# Nanobody designs against Clostridium ribose-5-phosphate isomerase

Target sequence: MKQDALDDLLEFVLGINGMSLEDMVDFLRKKENLYMLILIMKDYHFLHDKRVKEILGEHNKNINSTLRKAEEKILINSSFREKYFRIDEKIKKII

Starting nanobody, numbered sequentially: EVQLVESGGGVVQPGGSLRLSCVASRIDISSYSVAWYRQTPGNQRDWLATIYRRGGTYYADSVKGRFTVSRDNAKNTVYLQMNSLRPEDTALYYCRDSPYNYWGQGTLVTVSS

All structures and binding outcomes here are computed predictions, not measurements.

## R54→K

Binder R54, in CDR2, hydrogen-bonds to the backbone of the target's last residue, I95. What does lysine do here?

Result: Predicted affinity increases greatly, and this design becomes the parent sequence. K54 keeps the hydrogen bond and also rests against I95, perhaps because its slimmer side chain fits there better. Binder S31 and P99 gain contact with target K2 and E11, respectively, while framework Y37 loses its hydrogen bond to E11.

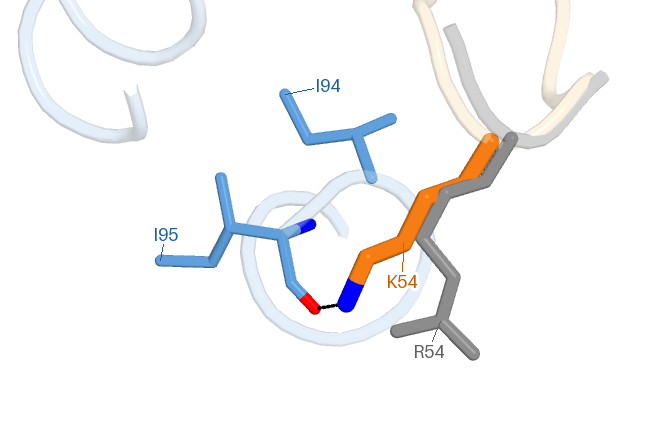
R54→K beside target I94 and I95, with the old side chain gray, the new one orange and target residues blue. Dashes in these pictures mark polar contacts in a single prediction; the discussion ignores those that don't recur across predictions.

## P99→K

In CDR3, P99 lies against target L10 and E11. How does a flexible, positive side chain compare?

Result: The mutation is predicted to weaken binding and is not kept. K99 touches target Q3 and forms a salt bridge with D7, but proline's contacts disappear, and binder D97 and Y100 lose theirs too. The new charge pair apparently cannot offset the disturbance to the loop.

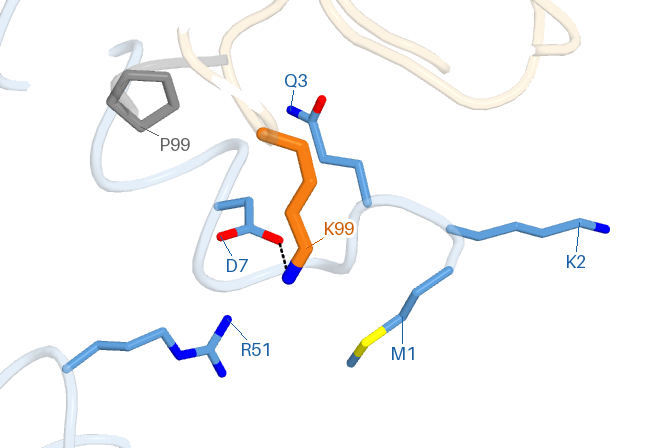
P99→K near target Q3, D7 and R51, with the old binder overlaid on the new pose.

## S31→I

S31, in CDR1, touches target K2 and shares a backbone hydrogen bond with Q3. What happens with isoleucine?

Result: Predicted affinity decreases sharply, and no reliable binding position emerges. A branched, hydrophobic side chain may crowd this close approach to the target's polar N-terminus.

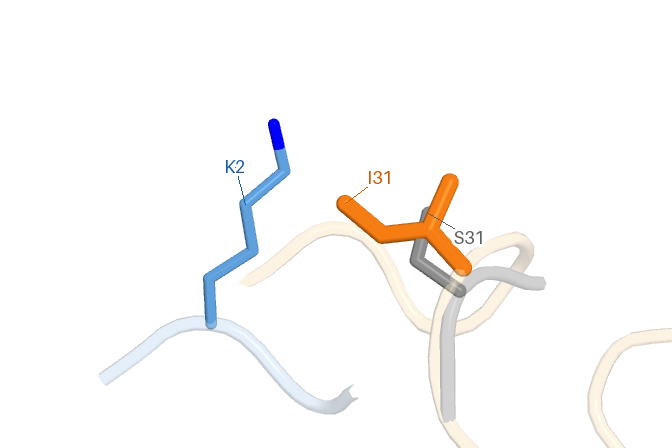
S31→I beside target K2.

## S31→R/Y32→Q/Y52→L/Y58→R

Binder S31 and Y32 meet the target's first three residues. In CDR2, Y52 and Y58 cover target F12 and I94, with Y58 also touching K90. What follows from replacing all four?

Result: The combination is predicted to be severely damaging, and the complex is uncertain. Losing both rings over a hydrophobic patch is a plausible cause, though no single mutation can be blamed.

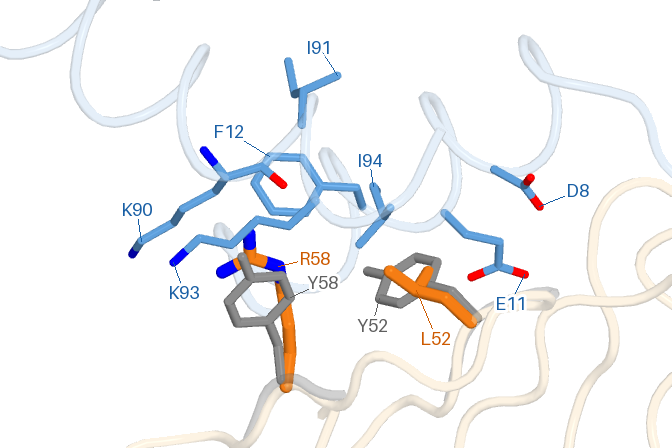
Y58→R and Y52→L overlaid on the earlier pose, near target F12, K90 and I94.

## Y58→N

Binder Y58 contacts target F12, K90 and I94 and hydrogen-bonds to the K90 backbone. How does asparagine alone fare?

Result: It is predicted to weaken binding greatly, leaving the nanobody's placement in doubt. Asparagine can form hydrogen bonds, but probably lacks the reach and nonpolar surface to cover this patch.

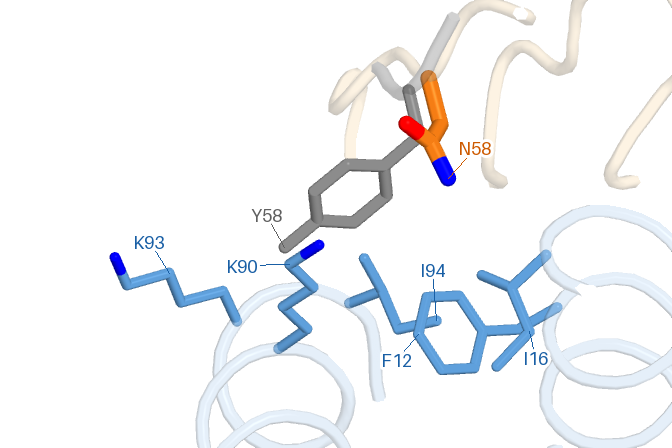
Y58→N near target F12, K90 and I94.

## S31→Y/Y32→F/S33→A/Y100→F

Binder S31 and Y32 contact the target's N-terminus, S33 hydrogen-bonds to Q3 and D8, and Y100 touches L21 and R51. What comes of enlarging position 31 and removing the other three hydroxyls?

Result: Predicted affinity decreases steeply, with no dependable model of the complex. Crowding at position 31 or lost CDR1 hydrogen bonds could each contribute.

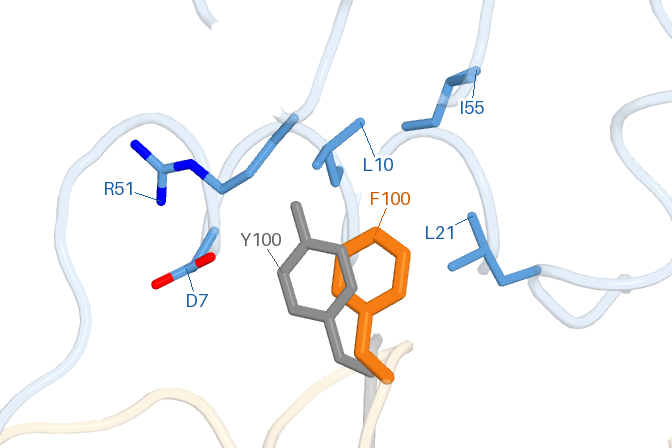
Y100→F overlaid on the earlier pose, near target L21 and R51.

## Y52→H

The ring of binder Y52 sits against target F12 and I94. What does a different ring do?

Result: Histidine is predicted to be highly damaging, and no clear binding arrangement is found. Being smaller and more polar, it is likely a poor partner for these two hydrophobic residues.

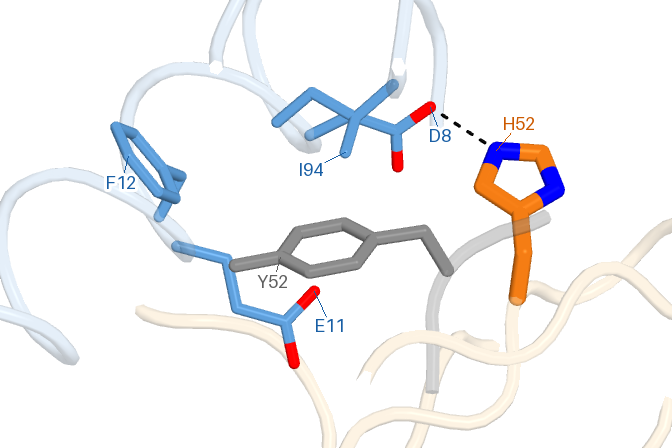
Y52→H near target F12 and I94.

## S33→V/K54→R/R96→I/Y100→F

Binder S33 bonds to target Q3 and D8, K54 holds I95, R96 forms a salt bridge with E11, and Y100 meets L21 and R51. How does this mostly less polar set behave?

Result: The mutations are predicted to be tolerated, with affinity about unchanged, and the parent sequence stays. However, the nanobody sits differently. V33 touches target Y44, I96 touches H45, R54 bonds to the K93 backbone, and F100 has no lasting contact. The tie therefore says little about whether these residues suit the original site.

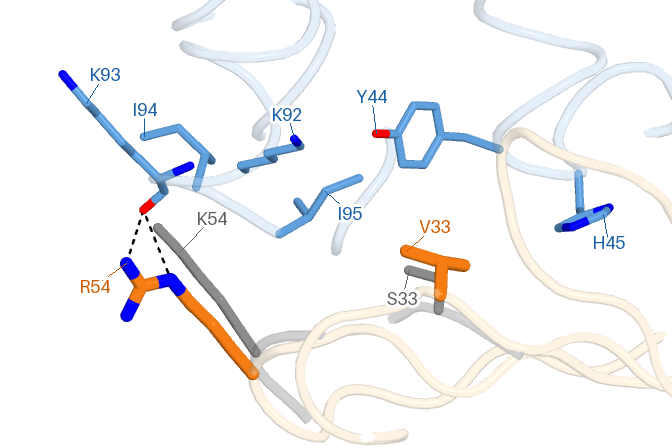
K54→R and S33→V near target Y44, H45 and K93, with the old binder overlaid on the new pose.

## S31→Y/K54→L/R96→K/P99→R

Binder S31 touches target K2, K54 holds I95, R96 pairs with E11, and P99 rests on L10 and E11. What is the effect of changing these across all three CDRs?

Result: Together they are predicted to weaken binding severely, and the orientation is unresolved. The cause cannot be isolated, although this design again puts bulk at position 31.

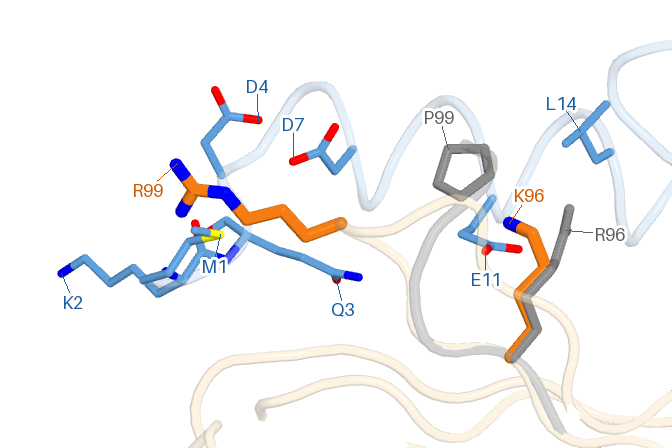
P99→R and R96→K overlaid on the earlier pose, near target D4, D7 and E11.

## K54→Y/Y58→F/R96→H/D97→Y

Binder K54 and Y58 bond to the backbone of target I95 and K90, respectively. R96 pairs with E11, and the D97 backbone bonds to Q3. What happens with rings at all four positions?

Result: A large decrease in predicted affinity follows, without a trustworthy structure. F58 cannot make tyrosine's hydrogen bond, and mostly neutral H96 is unlikely to sustain a salt bridge, but either explanation is tentative.

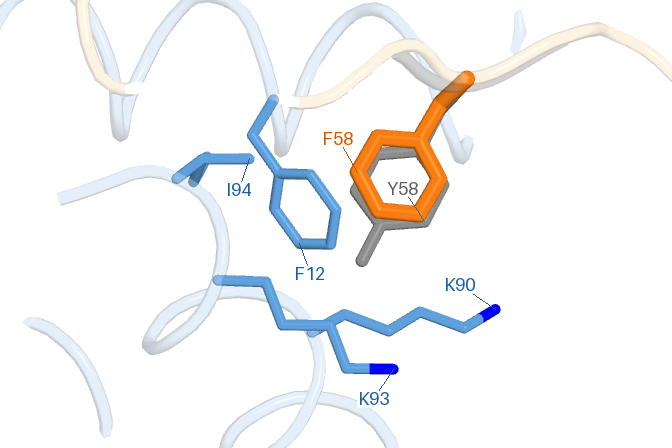
Y58→F overlaid on the earlier pose, near target F12, K90 and I94.

## S33→P/R53→F/Y58→S/Y100→S

Binder S33 and R53 both engage target Q3 and D8, with R53 forming a salt bridge to D8. Y58 covers the F12 patch, and Y100 meets L21 and R51. How does replacing them play out?

Result: The set is predicted to be very damaging, and the nanobody adopts another orientation. P33 meets target Y44 and H45, F53 meets Y44, K92 and I95, and neither new serine holds a contact. These interactions apparently make a poor substitute for the original charge pair and aromatic cover.

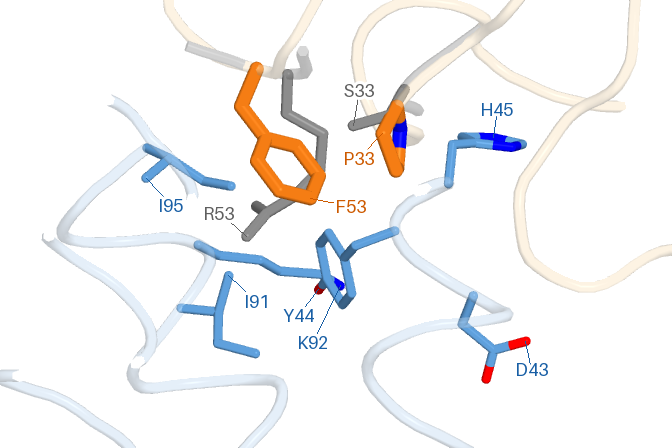
R53→F and S33→P near target Y44, H45 and K92, with the old binder overlaid on the new pose.

## Y32→V/Y58→F/P99→R/N101→G

Binder Y32 lies along target M1 to Q3, Y58 covers F12, K90 and I94, and P99 touches L10 and E11. N101 has no consistent contact. What do these four mutations bring?

Result: Predicted affinity decreases substantially. F58 preserves the ring contacts but loses the hydrogen bond to target K90, while R99 forms salt bridges with D4 and D7. Neither V32 nor G101 engages the target, and binder S31, S33 and R53 each lose a contact with K2 or Q3. The looser hold on the N-terminus may outweigh the new charge pairs.

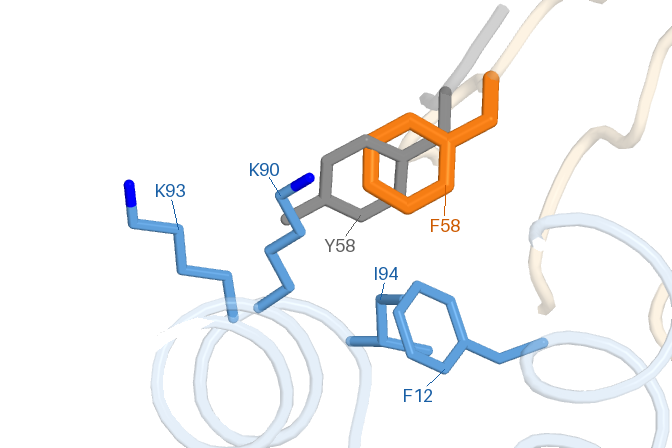
Y58→F beside target F12, K90 and I94.

## Y32→Q/Y52→K/D97→N/Y100→H

Binder Y32 and D97 contact the target's N-terminus, Y52 covers F12 and I94, and Y100 touches L21 and R51. How do polar replacements perform?

Result: They are predicted to weaken binding markedly, and the nanobody cannot be placed with confidence. A charged K52 facing hydrophobic residues is one suspect among several.

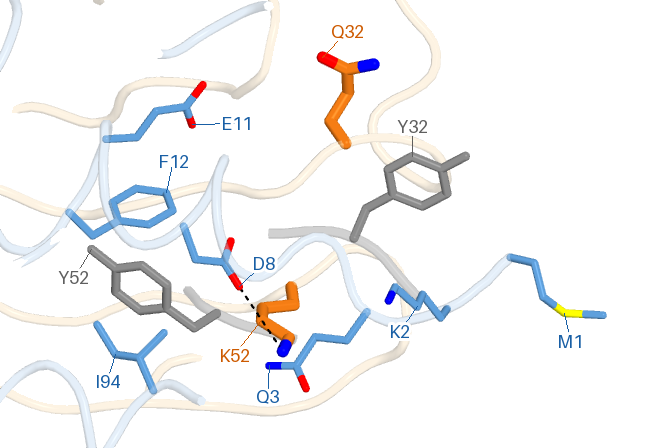
Y52→K and Y32→Q near target M1, Q3, F12 and I94.

## Y52→I

Binder Y52 meets target F12 and I94 with a flat aromatic surface. How does an aliphatic side chain compare?

Result: Isoleucine is predicted to be strongly damaging, with no well-defined complex. Considered alongside histidine, this suggests that the position needs a broad, largely nonpolar ring, and that hydrophobicity alone is insufficient.

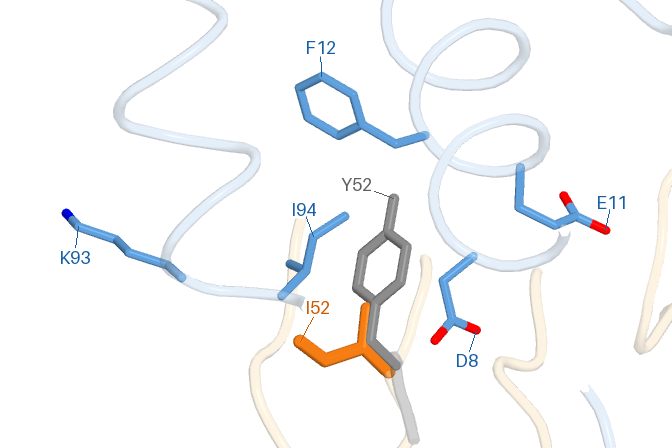
Y52→I overlaid on the earlier pose, near target F12 and I94.

## P99→Q

Binder P99 restrains the CDR3 backbone while touching target L10 and E11. What does neutral glutamine do?

Result: Predicted affinity decreases drastically, and the binding geometry is uncertain. Glutamine may give up proline's rigidity without the partial compensation lysine gets from target D7.

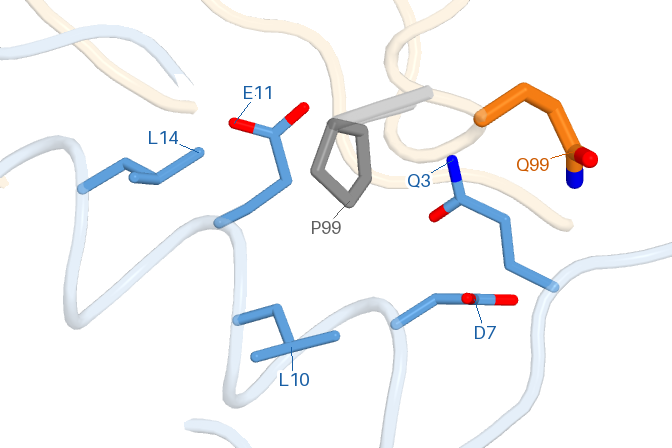
P99→Q overlaid on the earlier pose, near target D7, L10 and E11.

## I29→V/G56→V/S98→V/P99→K

Binder I29 and G56 make no steady contact, S98 only grazes target Q3 and E11, and P99 rests on L10 and E11. What happens when three valines accompany lysine?

Result: The combination is predicted to strengthen binding greatly and becomes the parent sequence. The nanobody shifts, with V56 touching target K93 and V98 lying against E11, L14 and G15. K99 hydrogen-bonds to Q3, forms a salt bridge with D7 and touches E11, while V29 stays out of contact. Binder S33 gains hydrogen bonds to E11 as CDR1 releases M1 and K2.

Since P99→K alone was unfavorable, its value appears to depend on context. V98 may replace the nonpolar contact that proline supplied, but none of the valines is tested separately.

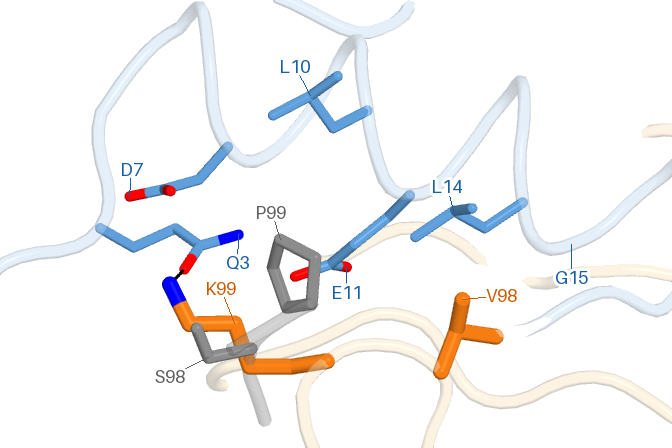
P99→K and S98→V near target Q3, D7, E11, L14 and G15.

## Y32→F/Y52→F/K54→G/R96→G

In the new parent sequence, Y32 touches target Q3, Y52 covers F12 and I94, K54 holds I95, and R96 bonds to the backbone of L14 and M19. What follows from two phenylalanines and two glycines?

Result: This design is predicted to be heavily damaging, and the nanobody moves. F52 still covers target F12 and I94 and also reaches D8 and E11. However, F32 and G54 lose contact, G96 merely brushes E11, and binder S33 trades its hydrogen bonds to E11 for one to D8. Losing the long side chains that grip the target's backbone is a plausible cause.

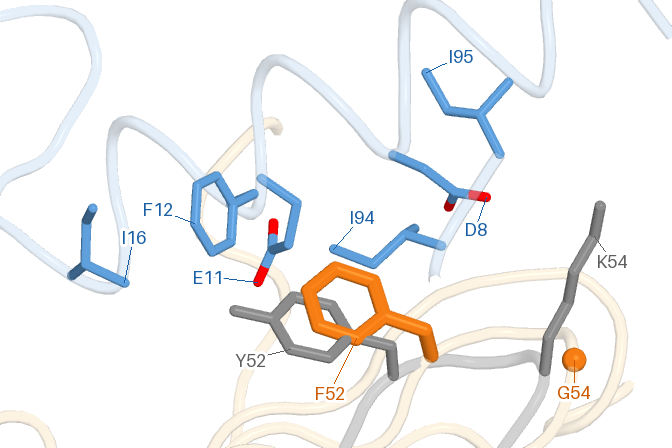
Y52→F and K54→G near target F12, I94 and I95.

## Y32→N/R53→G/Y58→D/V98→M

Binder Y32 touches target Q3, R53 pairs with D8, Y58 covers F12, K90 and I94, and V98 meets E11, L14 and G15. How does this set compare?

Result: Predicted affinity decreases by a wide margin, and the binding position shifts. D58 forms a salt bridge with target K90, but N32 and G53 lose contact and M98 retains only E11. One exposed charge pair probably cannot repay the lost nonpolar contacts and the bridge to D8.

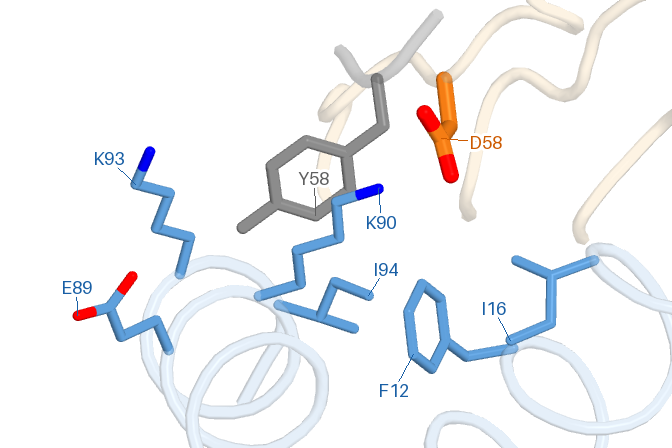
Y58→D near target F12, K90 and I94.

## What the target wants from a binder

The best design overall carries I29→V/R54→K/G56→V/S98→V/P99→K. It has a confidently modelled interface and much higher predicted affinity than the starting nanobody.

Final sequence: EVQLVESGGGVVQPGGSLRLSCVASRIDVSSYSVAWYRQTPGNQRDWLATIYRKGVTYYADSVKGRFTVSRDNAKNTVYLQMNSLRPEDTALYYCRDVKYNYWGQGTLVTVSS

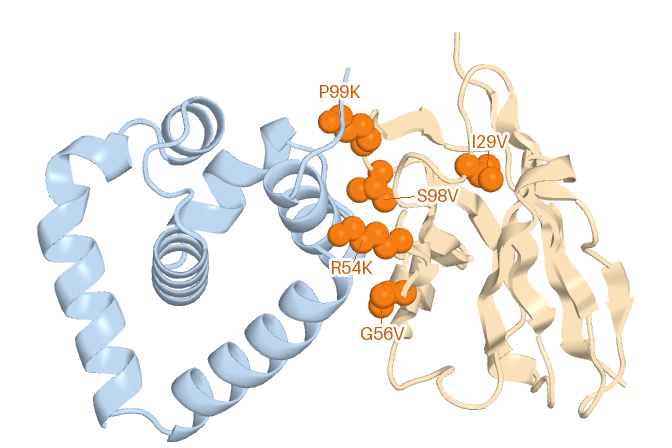
The final complex, with the target pale blue, the binder pale orange and the mutated side chains as orange spheres.

The predictions favor broad aromatic rings at binder positions 52 and 58, covering target F12 and I94. Tyrosine is the best-supported choice, and at 58 it also bonds to the K90 backbone. Phenylalanine can keep the ring contacts, but appears only in unfavorable combinations. Lysine is preferred to arginine at 54, beside target I95.

Along the target's acidic stretch, the favored design pairs binder R53 with D8 and K99 with D7, while S33 hydrogen-bonds to E11. K99 is predicted to be advantageous only together with the valines, of which V98 meets target L14 and G15 and V56 meets K93. Binder R96 bonds to the backbone of target L14 and M19, and framework Y37 and W47 close around G15.

The predictions argue against bulk at binder position 31, smaller or non-aromatic residues at 52 and 58, and replacing P99 with lysine or glutamine in isolation. They also discourage trading a well-fitted contact for a new salt bridge alone.